# Reading the interface between a minibinder and Ndas_5102

The starting design is a 93-residue minibinder that lays its first strand alongside a strand of its target, the bacterial UPF0336 protein Ndas_5102. Its second and third helices cover a neighboring, largely nonpolar surface.

Target sequence: MAINPDYLGREYPAPEAYEVTRGKIREFAEAVNDPNPVYTDQASARAAGHPDVVAPPTFPVILGMAGSAQAIADPDLGLDFSRVVHGDQSFRYSRPLHAGDVLSSVTRITAIRALGGNELITLETAAHDADGEHVVTATMMLVARGGEA

Starting design: GPKEKDLRFRFPFTDDDYIEEAEDEDEVDKQLDKIAKKYAKKKGLSKDERKELKKNLEKFYKILSEYDKGPLGRKLPLIFLNYFPYMRNVRLQ

Binder Leu7, Phe9 and Phe11 make backbone hydrogen bonds with target Phe91, Gln89 and Gly87, while binder Arg8 and Arg10 form salt bridges with target Asp88. In the second helix, binder Lys59, Phe60 and Ile63 face the target helix running through Glu27 to Val32, and binder Leu64 meets target Met65.

All structures and outcomes here are computed rather than measured, so read every effect on binding as a prediction. Each round is compared with the parent sequence, meaning the best design up to that point. Replacements always refer to binder residues.

## Round 1

Problem: What does Lys59→His do in the second helix?

Solution: It ranks far worse. Lysine lies against target Ala31, whereas the histidine variant cannot be placed reliably on the target. A short, rigid ring may substitute poorly for the long, flexible chain. The parent sequence stays.

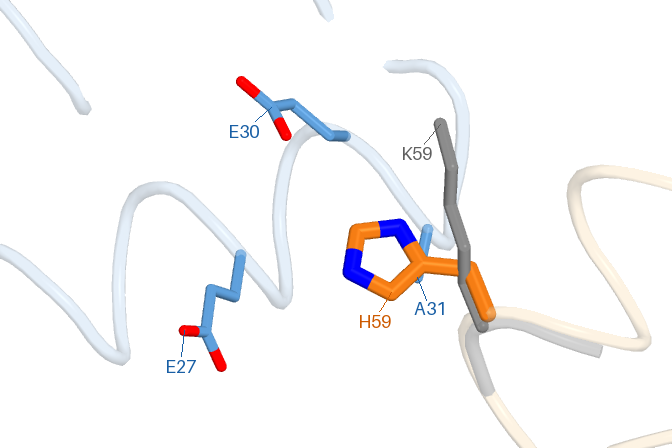
Lys59→His, with the old side chain in gray, the new one in orange, and target Glu27, Glu30 and Ala31 in blue. The close-ups each come from a single predicted structure, whose polar contacts are dashed; a bond that most other predictions lack is treated as absent in the text.

## Round 2

Problem: How does the design respond to Phe60→Trp, one position along?

Solution: This replacement is predicted to destabilize the complex greatly and is dropped. Phenylalanine sits against target Phe28, Ala31 and Val32. Tryptophan may be too bulky for that nonpolar patch, although no dependable bound structure emerges to show it.

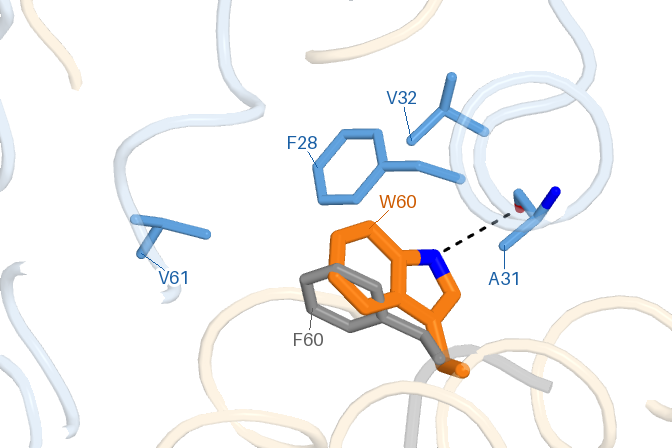
Phe60→Trp beside target Phe28, Ala31, Val32 and Val61.

## Round 3

Problem: What follows from Asn56→Ser/Leu64→Glu, both in the second helix?

Solution: The pair ranks far worse and is set aside, its binding mode uncertain. Asn56 only grazes target Glu30, Ala31 and Asn33, while Leu64 rests on target Met65. Putting a charge against methionine is a plausible cost, but the serine could also contribute.

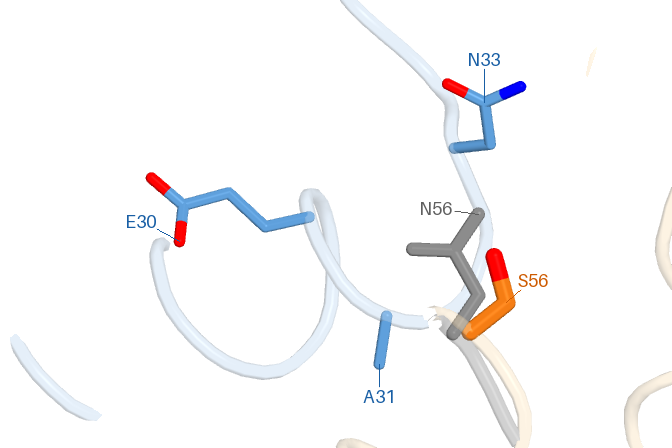
Asn56→Ser near target Glu30, Ala31 and Asn33.

## Round 4

Problem: Where does Ile63→Lys/Leu64→Phe, in the same helix, rank?

Solution: It ranks far worse, so the starting design remains the parent sequence. Ile63 meets target Glu27 and Phe28, and Leu64 meets target Met65. Lysine could in principle pair with the glutamate, yet the variant finds no convincing placement. The added charge, the larger ring or both may disturb the packing.

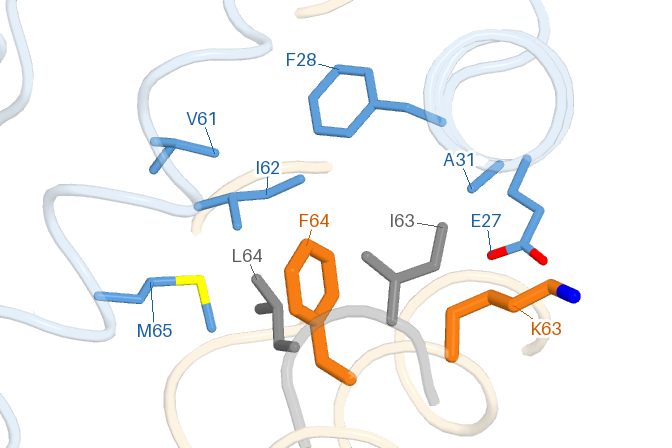
Ile63→Lys/Leu64→Phe with target Glu27, Phe28, Ile62 and Met65.

## Round 5

Problem: What is the effect of Asp6→Glu in the first strand?

Solution: The change is predicted to stabilize the complex greatly, and Glu6 enters the parent sequence. Aspartate leans on target Arg92, while glutamate, with the same charge and an extra methylene, only brushes target Ser90, Phe91 and Arg92. These local contacts do not explain the gain.

Farther away, binder Lys59, Phe60 and Ile63 pick up target Glu30, Val61 and Ile62, respectively. Binder Phe60 leaves target Ala31 and Val32, and binder Asp68 leaves target Ala69.

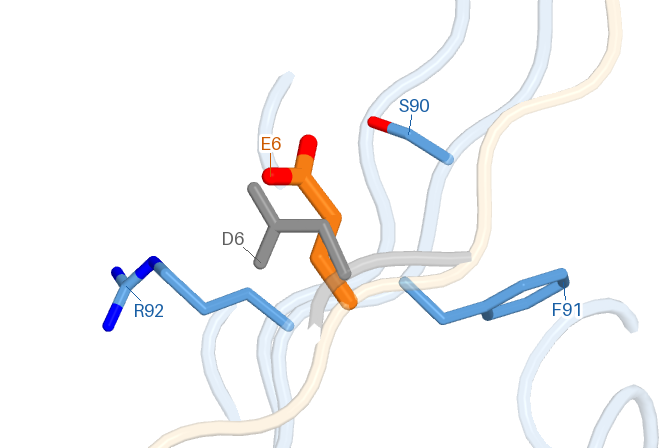
Asp6→Glu alongside target Ser90, Phe91 and Arg92.

## Round 6

Problem: How does Phe11→His/Leu64→Val, spanning the first strand and second helix, compare?

Solution: It ranks worse and is not kept. Phe11 lies along target His86 through Gln89 and hydrogen-bonds to the backbone of target Gly87. Histidine loses that bond and only skims target His86 and Gly87. Val64 retains target Met65 but no longer reaches target Ile62. Either smaller side chain could account for the decline.

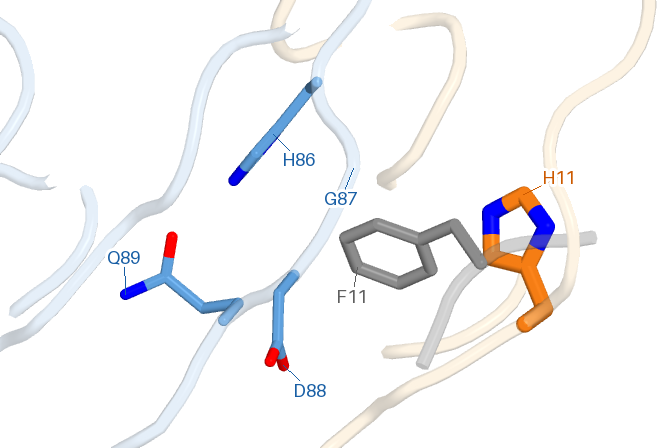
Phe11→His with target His86, Gly87, Asp88 and Gln89.

## Round 7

Problem: What does Pro2→Lys do in the N-terminal loop?

Solution: The ranking is essentially unchanged, and the parent sequence stands. Proline has no lasting contact with the target, and lysine scarcely reaches target Ser94, which suggests a peripheral position. Elsewhere, binder Phe60 regains target Ala31.

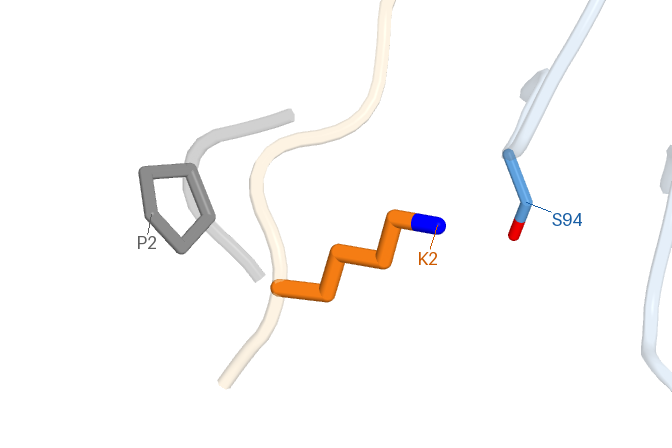
Pro2→Lys near target Ser94, with the old binder laid onto the new pose.

## Round 8

Problem: What happens with Phe60→Met in the second helix?

Solution: Methionine ranks better and is carried forward. Phenylalanine contacts target Phe28 and Val61, whereas methionine contacts target Phe28 and Ala31, and binder Phe84 gives up that alanine. Together with the tryptophan result, this suggests a tight nonpolar site where a slim, flexible chain fits more easily than a ring.

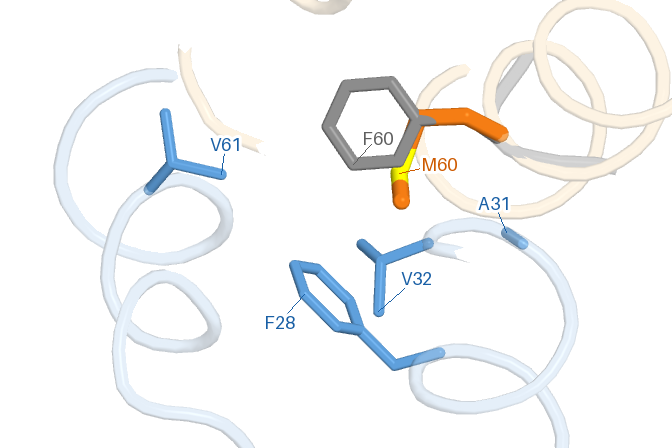
Phe60→Met among target Phe28, Ala31, Val32 and Val61.

## Round 9

Problem: How does Lys75→Arg fare in the third helix?

Solution: It ranks about level with the parent sequence, which keeps lysine. Both positively charged side chains lie against target Phe81 and Ser82. Arginine lacks lysine's hydrogen bond to the backbone of target Ser82, apparently at little cost.

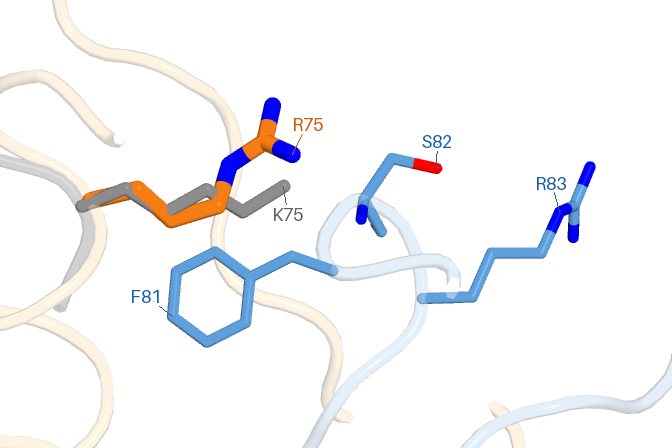
Lys75→Arg beside target Phe81, Ser82 and Arg83.

## Round 10

Problem: What comes of Leu64→Tyr/Phe84→Lys, in the second and third helices?

Solution: Together they are predicted to destabilize the complex greatly, and neither is kept. Tyrosine still meets target Met65, but lysine loses phenylalanine's contact with target Val32. Among other shifts, binder Phe13 and Ile63 release target Val85 and Ile62. Lost nonpolar cover at position 84, crowding at position 64 or both may be responsible.

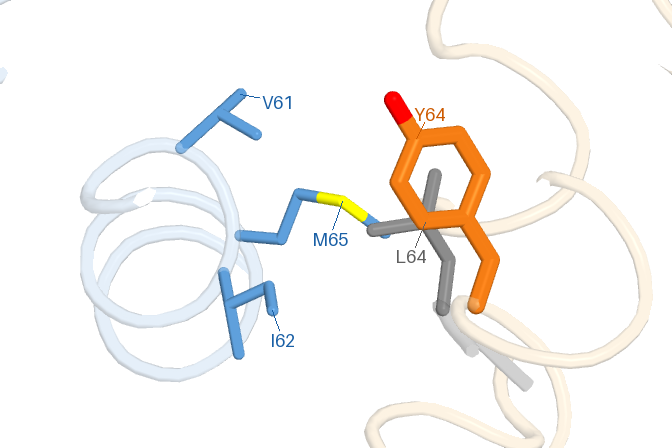
Leu64→Tyr with target Val61, Ile62 and Met65.

## Round 11

Problem: What does Phe80→Arg do in the third helix?

Solution: Arginine ranks far worse, so phenylalanine stays. The ring nestles among target Val61, Met65, His86 and Met140, while arginine makes only glancing contact with target His86. This mostly hydrophobic pocket probably offers little compensation for taking a charged group out of water.

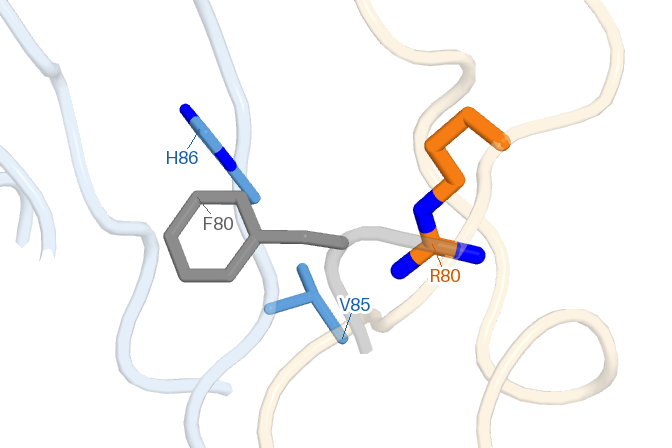
Phe80→Arg near target Val85 and His86, with the old binder laid onto the new pose.

## Round 12

Problem: Where does Phe80→Met/Arg88→Lys, in the third helix and the following loop, rank?

Solution: The variant ranks worse and is left behind. Methionine trades the ring's contacts for target Thr58, lysine loses arginine's contact with target Val32, and the binder shifts on the target. The pocket may need a broad ring as well as nonpolar character, but the paired replacement leaves that open.

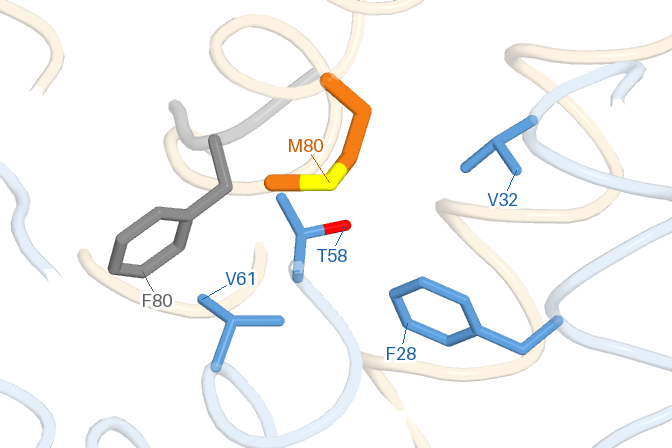
Phe80→Met with target Phe28, Val32, Thr58 and Val61, the old binder overlaid on the new pose.

## Round 13

Problem: What is the effect of Asp68→Val/Pro77→Ile, in the third helix's preceding loop and the helix itself?

Solution: The pair is predicted to stabilize the complex, and both join the parent sequence. Aspartate hardly reaches target Ala69, whereas valine settles against target Met65 and Ala69. Isoleucine likewise turns proline's faint contact with target Met65 into close packing.

Binder Asn89 also gains a backbone hydrogen bond with target Val32, though binder Phe9 loses packing against target Gln89 and Phe91. Fuller nonpolar cover and removal of a proline from a helix may both help, so neither replacement can take the credit alone.

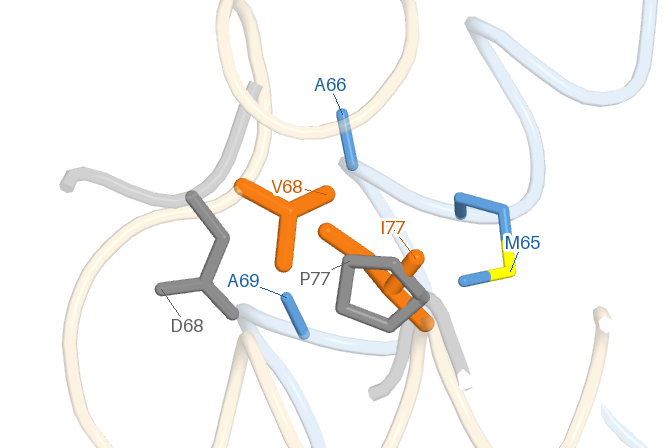
Asp68→Val/Pro77→Ile beside target Met65, Ala66 and Ala69.

## Round 14

Problem: How does Glu4→Ile/Lys5→Leu fare at the entry to the first strand?

Solution: Predicted stability is about the same, and the parent sequence is retained. Isoleucine gives up glutamate's salt bridge with target Arg92 and hydrogen bond to target Ser94. Leucine preserves lysine's backbone hydrogen bond with target Tyr93. Binder Phe9 regains its packing against target Gln89 and Phe91, which may offset the losses.

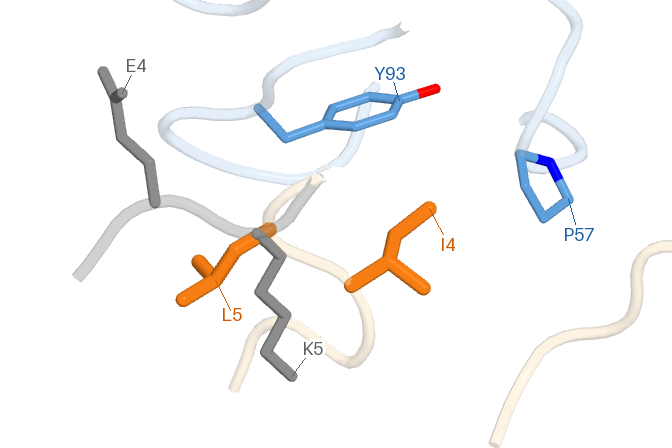
Glu4→Ile/Lys5→Leu near target Pro57 and Tyr93, with the old binder laid onto the new pose.

## Round 15

Problem: What follows from Arg8→Lys/Tyr18→Trp, in the first strand and a later loop?

Solution: The ranking barely moves, and neither is adopted. Lysine keeps arginine's contact with target Ser90 but loses the salt bridge to target Asp88. Tryptophan covers target Arg83, Val85 and Arg145, as tyrosine does, and adds target Val84. The effects may be small or may cancel.

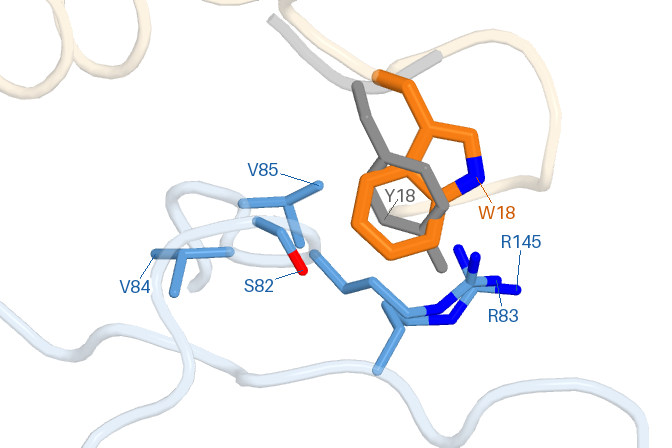
Tyr18→Trp with target Arg83, Val84, Val85 and Arg145.

## The resulting design

The best design of the series carries Asp6→Glu/Phe60→Met/Asp68→Val/Pro77→Ile. It ranks far better than the start, and its interface is modeled with confidence.

Final sequence: GPKEKELRFRFPFTDDDYIEEAEDEDEVDKQLDKIAKKYAKKKGLSKDERKELKKNLEKMYKILSEYVKGPLGRKLILIFLNYFPYMRNVRLQ

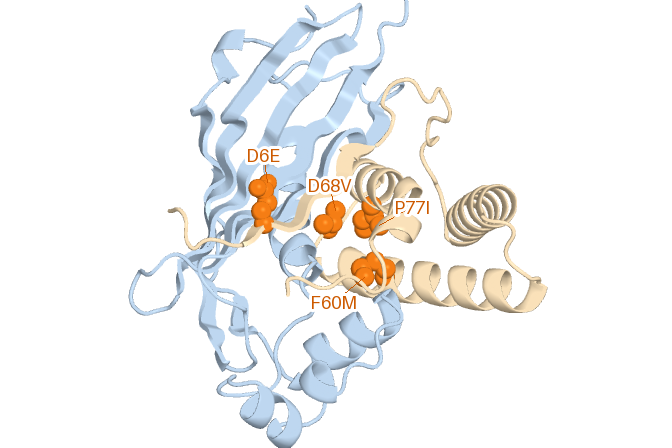
The whole final complex, with the target in pale blue, the binder in pale orange, and side chains that differ from the start as orange spheres.

## What this target wants from a binder

The predictions favor a binder strand paired with target Gly87 through Tyr93, with nonpolar side chains at binder positions 7, 9 and 11. They strongly prefer glutamate to aspartate at position 6, for reasons the contacts leave unclear. The replacements tried at binder positions 2, 4, 5, 8, 18 and 75 make little net difference.

Across the helices, the predictions favor closely fitted hydrophobic side chains: flexible Met60 against target Phe28 and Ala31, aromatic Phe80 against target Val61, Met65 and His86, and Val68 together with Ile77 around target Met65. They also support keeping binder Lys59 and, on evidence from paired replacements only, Phe11, Ile63, Leu64 and Phe84. The clearest choices to avoid in the binder are histidine at position 59, a ring as large as tryptophan at position 60, and a charged side chain such as arginine at position 80.